# Designing a minibinder against the DUF7793 domain protein of *Polyangium*

The target is a DUF7793 domain-containing protein from *Polyangium*. The binder is a 90-residue helical minibinder. Structures and outcomes alike are computed, not measured; any binding effect described here is a prediction.

Target sequence: MKNESTERLTIGPHVVTFVPPDLLVLEFGVPLEVDTFSRVLDYMYGMGAERGPCKVLMDISRIRSVPRDIREAVRARKDASKNTAVAFVGAPFSVRVALEMIIAAIRILKPERPRYPSAFFAHKEEALAWLQSQPSAAASNHAA

Starting binder sequence: NERRRLIRFLERYLRRFARIIRENGGNNEEQLERVLRAMVRIIRDSIREEGVTRRQASRLIRAIYRLVLALLGGVDPEDFDVDEFFDDDD

Structure prediction before any mutation:
Amino acid sequence: MKNESTERLTIGPHVVTFVPPDLLVLEFGVPLEVDTFSRVLDYMYGMGAERGPCKVLMDISRIRSVPRDIREAVRARKDASKNTAVAFVGAPFSVRVALEMIIAAIRILKPERPRYPSAFFAHKEEALAWLQSQPSAAASNHAA
Amino acid sequence: NERRRLIRFLERYLRRFARIIRENGGNNEEQLERVLRAMVRIIRDSIREEGVTRRQASRLIRAIYRLVLALLGGVDPEDFDVDEFFDDDD
């Protein structure tokens, strides 16, 4: 009998929601502090290890800057997320453009890295619809 | 008009950045030129579809230049510092 219940956590200013079977919603709040941010990442990576690849919504609409210690903490992590798709919600124009440029650079320079679709949306509803249209982990595992 | 002027400005910088990559890219020249063209395409499309201020365009061009120099220096693209972009949209 499979578990179908939604799980919701508050981690500092952040809200993390897992909607079975494979949707993970990360709503980042402020301030961004290393310990609470790292706990969000621990949860995300834990879900990926336990349940397999997830569709991820990242709501960054409240984030105005990413402090250096946050960026260093992300780089220091040895775990890797195995996502099927990532939707970013509420990125300011310059942030969206910068992230798109960096993603393009990674895809060209690091072709060995796992690839998953990513896209940017102004609102959660559009992001959720787009994520729903993406293949689930079972389909992307290419069992055939 | 202003969007077309900014696009021509970007195309001049594309040629300048491409020459820098050709002169310094070594074994990575072709890949780095592909990265440059992808980044310029992203910015050009954003200018055409959404518009940008002149200040935003200048900052994006500078960001491309800094990224090109970092990549030529062997910096992993995932380590690029994006803090300068967050403050501009206030």

The starting design lies mainly against the target's helical stretch from Phe93 to Leu109. Binder helix 2 supplies Val35, Met39, Ile42 and Ile43, which meet target residues such as Met101, Ala105, Ile108 and Leu109. In helix 3, Leu60 covers target Phe93 and Val97, while Leu71 reaches Leu109. Helix 4 places Phe85 on target Ala98 and Phe86 on Val66 and Val95.

Charge surrounds this nonpolar center. Binder Glu50 pairs with target Arg96, Asp76 with Lys110, Glu78 with Arg113, and Asp79 with Arg75. Asp81 and Asp83 both pair with Arg71. Near the binder's C-terminus, Asp89 hydrogen-bonds to target Ser94.

Each step below is compared with the current lead, meaning the best design so far.

## 1. Val52→Ile, Gln56→Ala and Asp76→Tyr

This combination is strongly disfavored by the calculation, and the starting design remains the current lead. Before the changes, loop residue Val52 packs against target Phe93, Gln56 in helix 3 only grazes that same residue, and loop residue Asp76 forms a salt bridge with target Lys110. The modelled complex is too uncertain to read new contacts from it. One likely cost is the lost charge pairing, since neutral Tyr76 cannot replace Asp76 opposite Lys110. The separate effects of the three changes remain unknown.

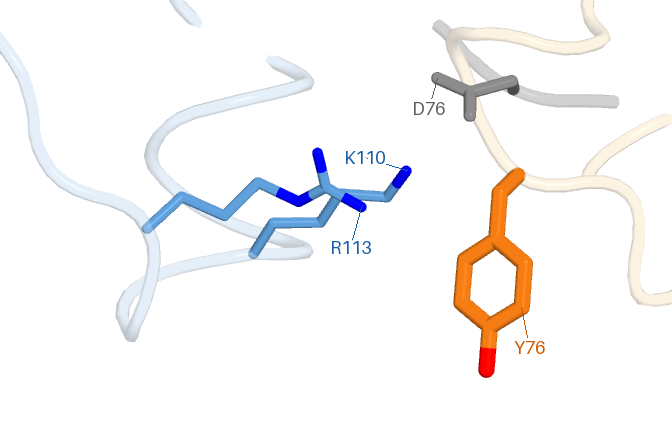
Close-up of Asp76→Tyr, with the old side chain in gray, the new one in orange, and target residues Lys110 and Arg113 in blue. In every panel, a dashed line is a polar contact in that particular model; only those that persist from model to model count as bonds in the text.

## 2. Arg34→Leu and Asp79→Ala

The calculation disfavors this pair, by a plain margin rather than a large one; neither change is kept. In the current lead, Arg34 on helix 2 rests against target Ile108, and loop residue Asp79 both touches target Arg75 and forms a salt bridge with it. Ala79 has no charge to offer Arg75, which probably weakens this edge of the interface. The model gives no dependable placement for the variant, so it cannot show whether Leu34 helps or hurts beside Ile108.

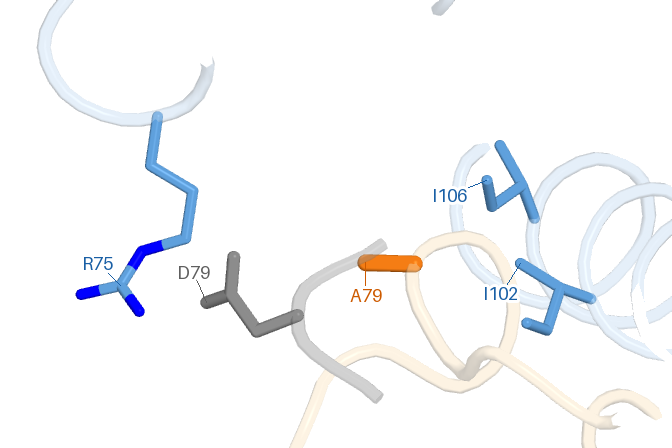
Close-up of Asp79→Ala, with the variant laid onto the earlier design's pose and target residues Arg75, Ile102 and Ile106 drawn.

## 3. Asp76→Ile, Asp79→Thr and Phe86→Asn

Taken together, these changes are disfavored by the calculation by a large margin, so the current lead is again the starting design. Asp76 and Asp79 hold salt bridges to target Lys110 and Arg75. Phe86, in helix 4, packs against target Val66 and Val95. The set removes two negative charges and puts a polar side chain in a nonpolar contact, a combination that plausibly costs both charge pairing and greasy packing. With no reliable modelled pose, the penalty cannot be divided among the three.

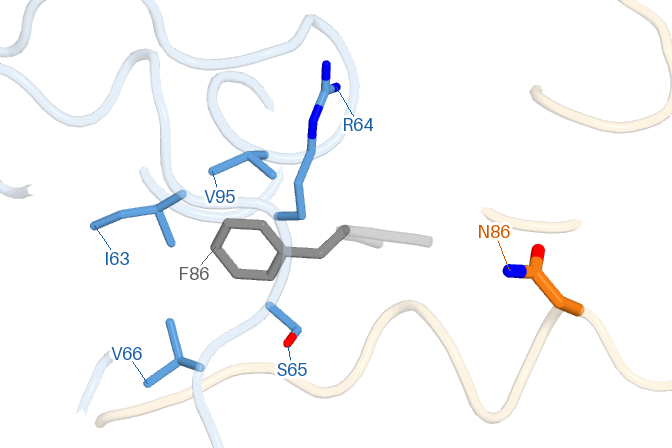
Close-up of Phe86→Asn, with the variant laid onto the earlier design's pose and target residues Ile63, Arg64, Ser65, Val66 and Val95 drawn.

## 4. Arg34→Tyr and Asp89→Ser

Strongly disfavored by the calculation, this pair is dropped. Arg34 begins against target Ile108. Asp89 begins in the loop after helix 4, where it touches target Pro92 and hydrogen-bonds to both the backbone and the side chain of Ser94. Serine is shorter than aspartate and lacks its charge, so it may not sustain the same polar contacts. That remains tentative: the variant's placement is uncertain, and Tyr34 changes at the same time.

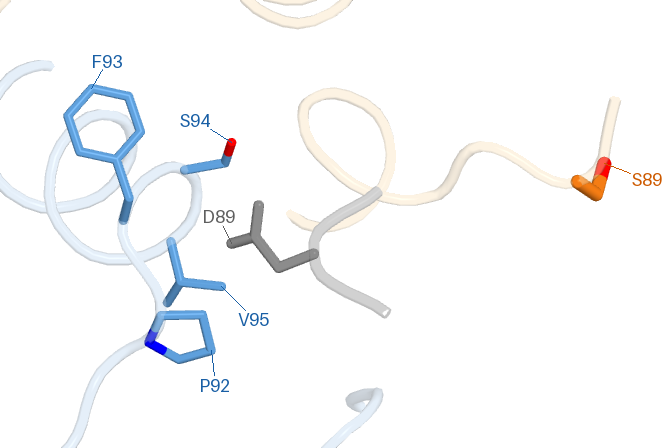
Close-up of Asp89→Ser, with the variant laid onto the earlier design's pose and target residues Pro92, Phe93, Ser94 and Val95 drawn.

## 5. Ala63→Phe, Pro77→Val and Phe86→Leu

This set is favored by the calculation, and all three changes enter the current lead. Ala63, in helix 3, has no steady target contact beforehand; Phe63 reaches target Ala98, Met101 and Ile102. The larger nonpolar side chain probably adds useful coverage there.

Val77 keeps contact with target Ile106 and Leu109 but gives up those Pro77 makes with Ala105 and Lys110. Leu86 stays on Val66 and Val95 and also meets Ser65. The gain belongs to the set, because no single change is tested alone.

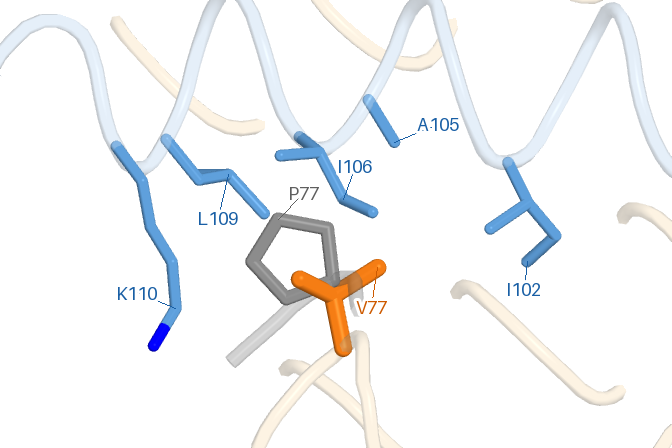
Close-up of Pro77→Val, with target residues Ile102, Ala105, Ile106, Leu109 and Lys110 drawn.

## 6. Ile42→Glu, Asp81→Glu and Asp83→Glu

By a large margin, this combination is disfavored by the calculation, and the lead from step 5 stands. Ile42 lies in helix 2 against target Glu100 and Met101. Changing it to glutamate places a negative charge near the target's own negative Glu100, a likely source of repulsion. Asp81 has a salt bridge with target Arg71, while Asp83 now only skims Val66, Pro67 and Arg71. Both become longer acids with the same charge, but the uncertain pose leaves their contributions unresolved.

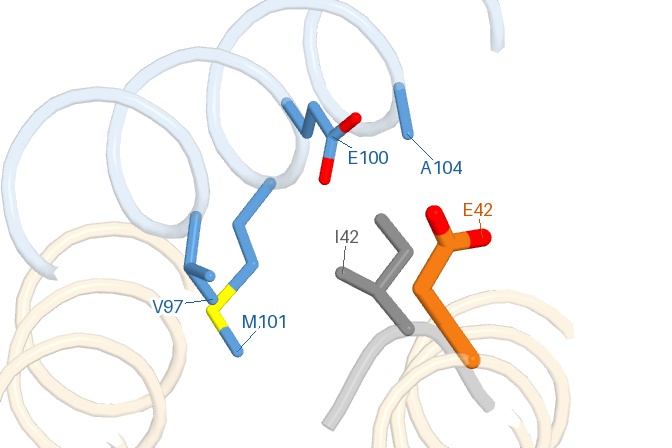
Close-up of Ile42→Glu, with the variant laid onto the earlier design's pose and target residues Val97, Glu100, Met101 and Ala104 drawn.

## 7. Arg59→Leu, Leu67→Met and Asp87→Asn

The calculation disfavors this trio by a plain margin, leaving the current lead unchanged. At the outset, Arg59 barely meets target Ser94, Leu67 packs against Ile102, and Asp87 comes only lightly near Arg64. Afterward the binder sits differently on the target, and none of the three new side chains has a steady contact. The loss of Leu67's packing is visible, but the contacts do not explain why the whole binder shifts or which change is responsible.

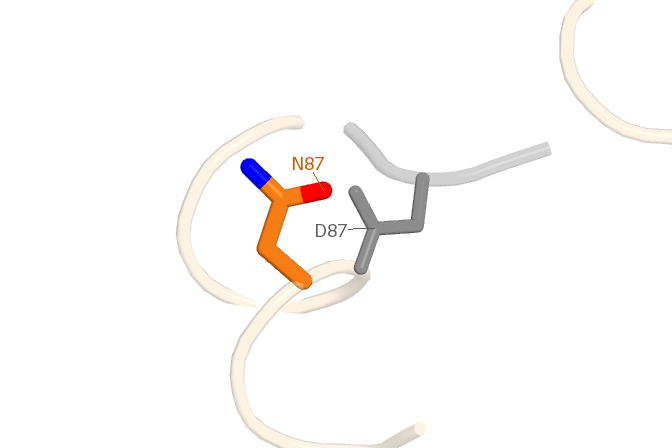
Close-up of Asp87→Asn, with the old binder laid onto the new pose and no target residue close enough to be drawn.

## 8. Gln31→Arg, Met39→Val and Leu60→Asn

These changes are heavily disfavored by the calculation; none joins the current lead. All three positions begin with nonpolar target partners: Gln31 touches Leu109, Met39 packs on Met101, and Leu60 covers Phe93 and Val97. Asn60 would bring a polar side chain to that last pair, which probably suits them less well than leucine. The model does not settle on a trustworthy complex, and the other two changes may also contribute.

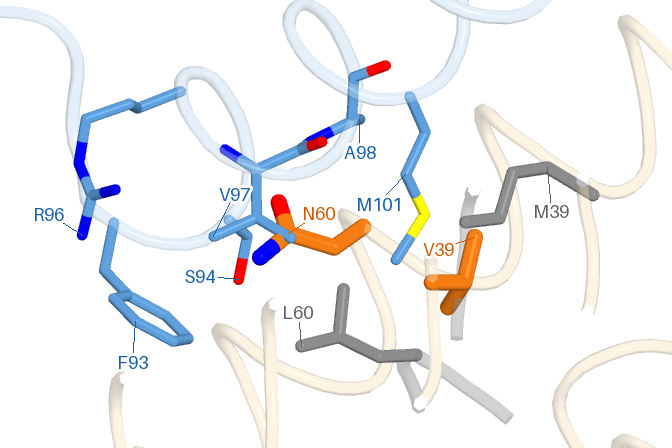
Close-up of Leu60→Asn and Met39→Val, with the variant laid onto the earlier design's pose and target residues Phe93, Ser94, Arg96, Val97, Ala98 and Met101 drawn.

## 9. Leu60→Val and Asp83→Asn

Here the pair is favored by the calculation, and both changes are carried forward. Val60 retains Leu60's contacts with target Phe93 and Val97. In helix 4, the side chain of Asn83 hydrogen-bonds to the backbone of target Val66, where Asp83 made only slight contact. This new polar contact may help, although its share cannot be separated from that of Val60.

Nearby contacts also shift. Binder Ser46 exchanges packing on Phe93 for a hydrogen bond to Arg96, and Glu50 gives up its packing on Phe93. Leu86 now reaches Ser94, to which Asp89 also hydrogen-bonds.

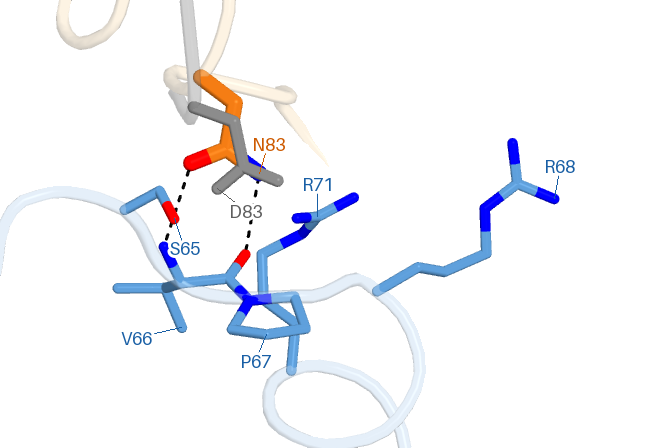
Close-up of Asp83→Asn, with target residues Ser65, Val66, Pro67, Arg68 and Arg71 drawn.

## 10. Ala38→Asp, Val82→Leu and Phe85→Trp

The outcome is strongly disfavored by the calculation, so the lead from step 9 is retained. Phe85 packs on target Ser94, Val97 and Ala98, but Trp85 has no steady target contact. Leu82 keeps Ile102 and loses Ala98. At position 38 in helix 2, both alanine and aspartate only lightly touch Ala104 and Ile108. Tryptophan's greater bulk may fit poorly at position 85, though the other changes could share the cost.

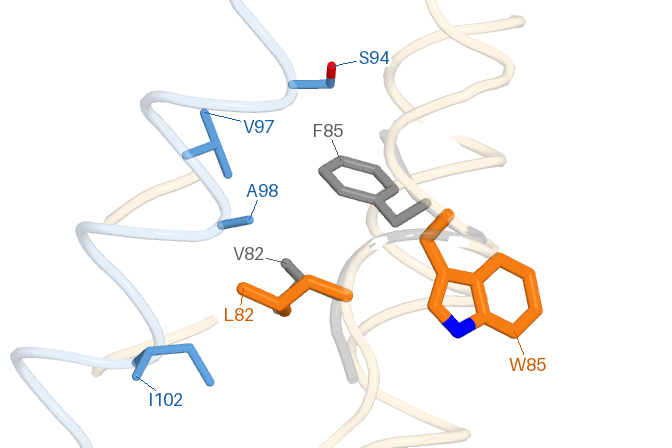
Close-up of Val82→Leu and Phe85→Trp, with target residues Ser94, Val97, Ala98 and Ile102 drawn.

## 11. Leu67→Arg and Leu86→Met

This pair is also disfavored by the calculation by a wide margin and is not adopted. Leu67 lies lightly against target Ile102, while Leu86 packs on Ser94 and Val95. Arginine introduces a positive charge beside nonpolar Ile102, a plausible mismatch. Methionine keeps position 86 nonpolar, and nothing here shows whether it is harmful by itself. The variant's modelled pose is too uncertain to compare new contacts.

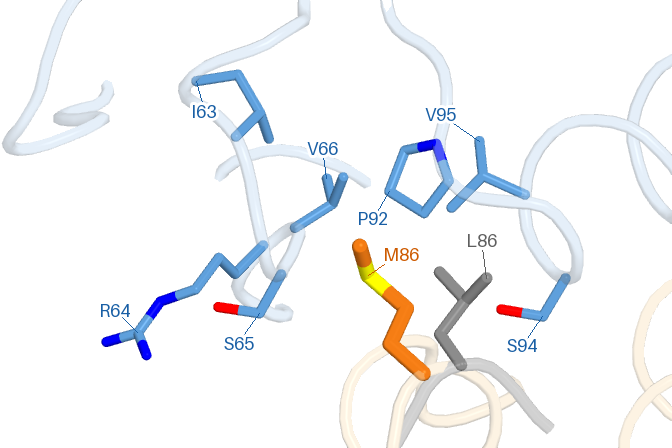
Close-up of Leu86→Met, with target residues Ile63, Arg64, Ser65, Val66, Pro92, Ser94 and Val95 drawn.

## 12. Met39→Val, Val60→Asn and Phe85→Tyr

Again the calculation strongly disfavors the combination, and the current lead does not change. Val39 still packs on target Met101, but Asn60 loses Val60's contacts with Phe93 and Val97. Tyr85 also lacks the steady contacts that Phe85 makes with Ser94, Val97 and Ala98. Polar Asn60 is probably a poor match for its nonpolar partners. Elsewhere, Ser46 returns to Phe93 and loses its hydrogen bond to Arg96, while Glu78 and Val82 lose packing on Lys110 and Ile102.

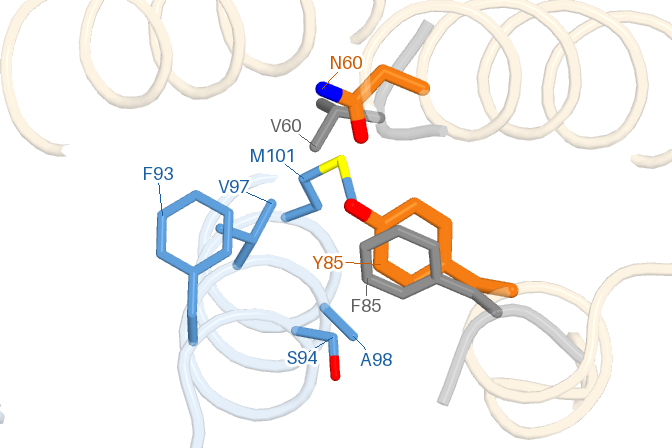
Close-up of Phe85→Tyr and Val60→Asn, with target residues Phe93, Ser94, Val97, Ala98 and Met101 drawn.

## 13. Met39→Val, Val77→Pro and Phe85→Tyr

Another large drop follows: this set is disfavored by the calculation, and the lead keeps its existing residues. Val39 remains on target Met101, and Pro77, the residue found in the starting design, remains on Ile106 and Leu109. Tyr85 loses steady contact, while binder Phe80 gains packing on Ile102. The missing contact at position 85 may contribute, but the contacts do not fully account for so large a loss.

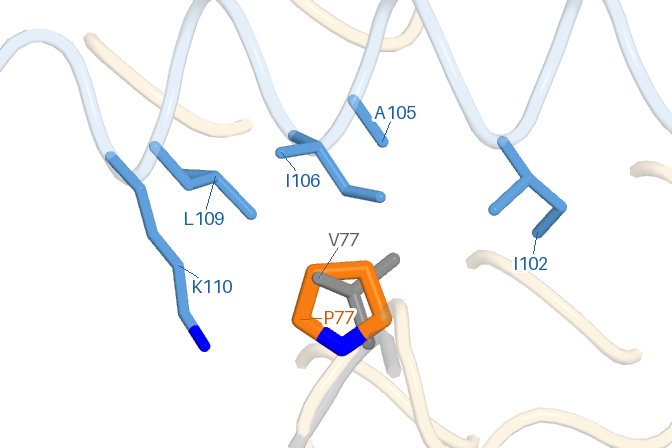
Close-up of Val77→Pro, with target residues Ile102, Ala105, Ile106, Leu109 and Lys110 drawn.

## 14. Val35→Ile, Glu50→Arg and Asp76→Glu

This set is neither favored nor disfavored by the calculation; the current lead stays in place. Ile35 preserves Val35's packing on target Ala105, Ile108 and Leu109. Glu76 keeps the salt bridge to Lys110 and also touches Arg75. By contrast, Arg50 replaces a salt bridge to Arg96 with a like charge nearby. Any cost from that reversal may be offset elsewhere, including by small packing gains at Leu67, Val77 and Glu78, but the combined result cannot confirm it.

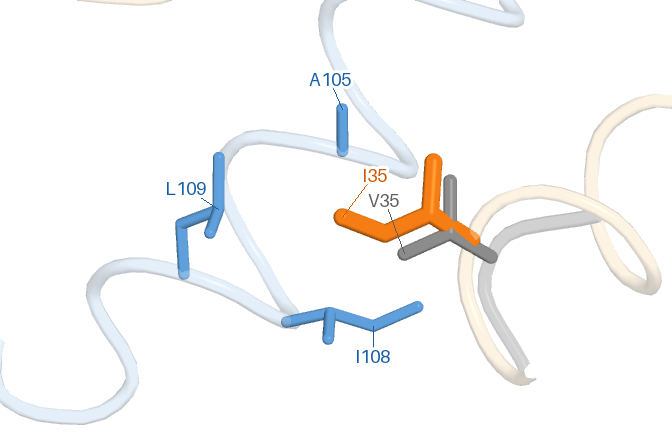
Close-up of Val35→Ile, with target residues Ala105, Ile108 and Leu109 drawn.

## 15. Ser46→Ala and Phe85→Tyr

The calculation finds this pair about equal to the current lead, and it is not carried forward. Ala46 loses Ser46's hydrogen bond to target Arg96 and only lightly touches Phe93. Tyr85 keeps packing on Ser94 and Ala98 but loses Val97. Both residues are aromatic, which may explain why much of the contact survives. Tyrosine is therefore not clearly harmful at position 85, despite its presence in steps 12 and 13.

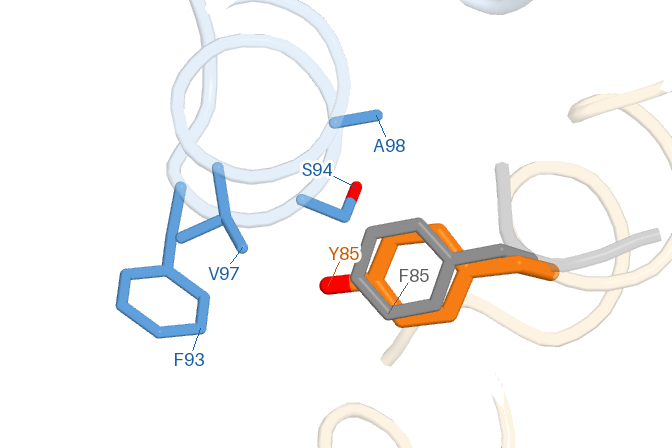
Close-up of Phe85→Tyr, with target residues Phe93, Ser94, Val97 and Ala98 drawn.

## 16. Met39→Val and Val60→Asn

The pair is disfavored by the calculation by a large margin, so the lead from step 9 remains. Met39 starts on target Met101, and Val60 on Phe93 and Val97. The variant has no dependable pose. As before, a polar asparagine beside Phe93 and Val97 is a likely liability. This step repeats two changes from step 12 without Tyr85, so the poor outcome does not require tyrosine, but it still does not separate Val39 from Asn60.

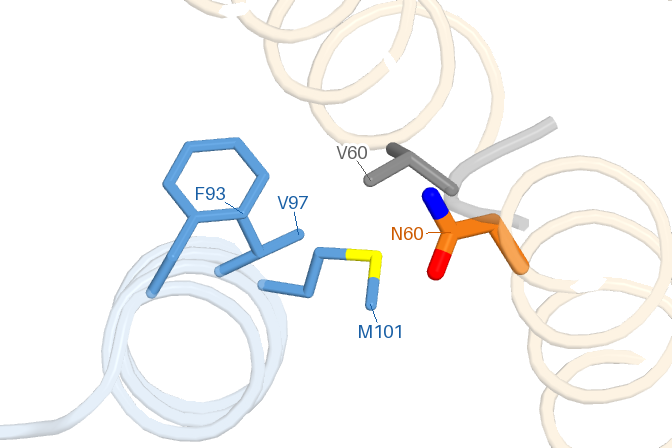
Close-up of Val60→Asn, with target residues Phe93, Val97 and Met101 drawn.

## The final design

The best design overall is the lead from step 9. It carries Phe63, Val77 and Leu86 from step 5, together with Val60 and Asn83. Compared with the starting design, it is favored by the calculation by a large margin, and its predicted interface is confident.

Final binder sequence: NERRRLIRFLERYLRRFARIIRENGGNNEEQLERVLRAMVRIIRDSIREEGVTRRQASRVIRFIYRLVLALLGGVDVEDFDVNEFLDDDD

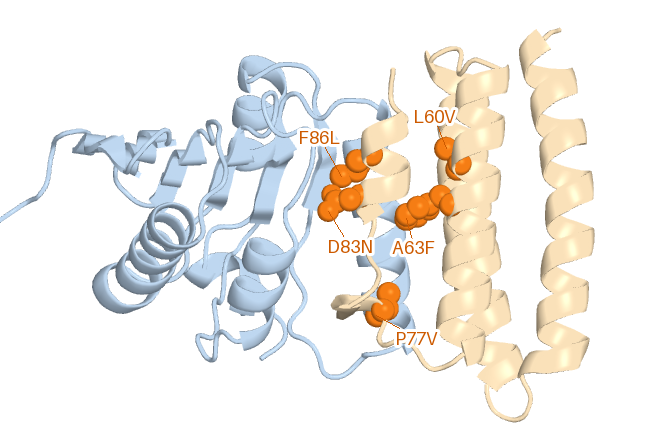
The whole final complex, with the target in pale blue, the binder in pale orange, and side chains that differ from the start shown as orange spheres.

## What this target wants from a binder

The predictions favor a nonpolar center framed by well-placed charge. Binder positions 35, 39, 42, 43, 60, 63 and 85 cover much of the target's helical surface from Phe93 to Leu109. Position 60 is best kept nonpolar: valine appears in a favored pair, while asparagine appears only in strongly disfavored combinations. Phe63 belongs to a favored set and adds contact with Ala98, Met101 and Ile102. At position 85, phenylalanine is the safer choice; tyrosine can be tolerated, while tryptophan loses contact in its one disfavored set.

Met39 also deserves caution. Every combination with Val39 fares much worse, even when contact with Met101 survives, but valine is never tested alone. Leucine at position 86 suits the nonpolar patch near Val66 and Val95; asparagine and methionine both occur in disfavored sets, without proof that either is the cause.

Around the edge, the predictions support acids at positions 76, 78, 79 and 81, facing Lys110, Arg113, Arg75 and Arg71. At position 76, glutamate keeps the salt bridge and appears in a neutral set, whereas tyrosine and isoleucine occur in poor ones. Asn83 offers a useful polar contact to Val66's backbone, and Asp89 serves Ser94. Glu50 pairs sensibly with Arg96, but the neutral result with Arg50 means this pairing is not shown to be essential.

The main things to avoid are polar residues facing Phe93 and Val97, negative charge near Glu100, and loss of the acidic partners at the basic rim. Since most changes are tested together, these are predicted preferences, not proven rules for each residue.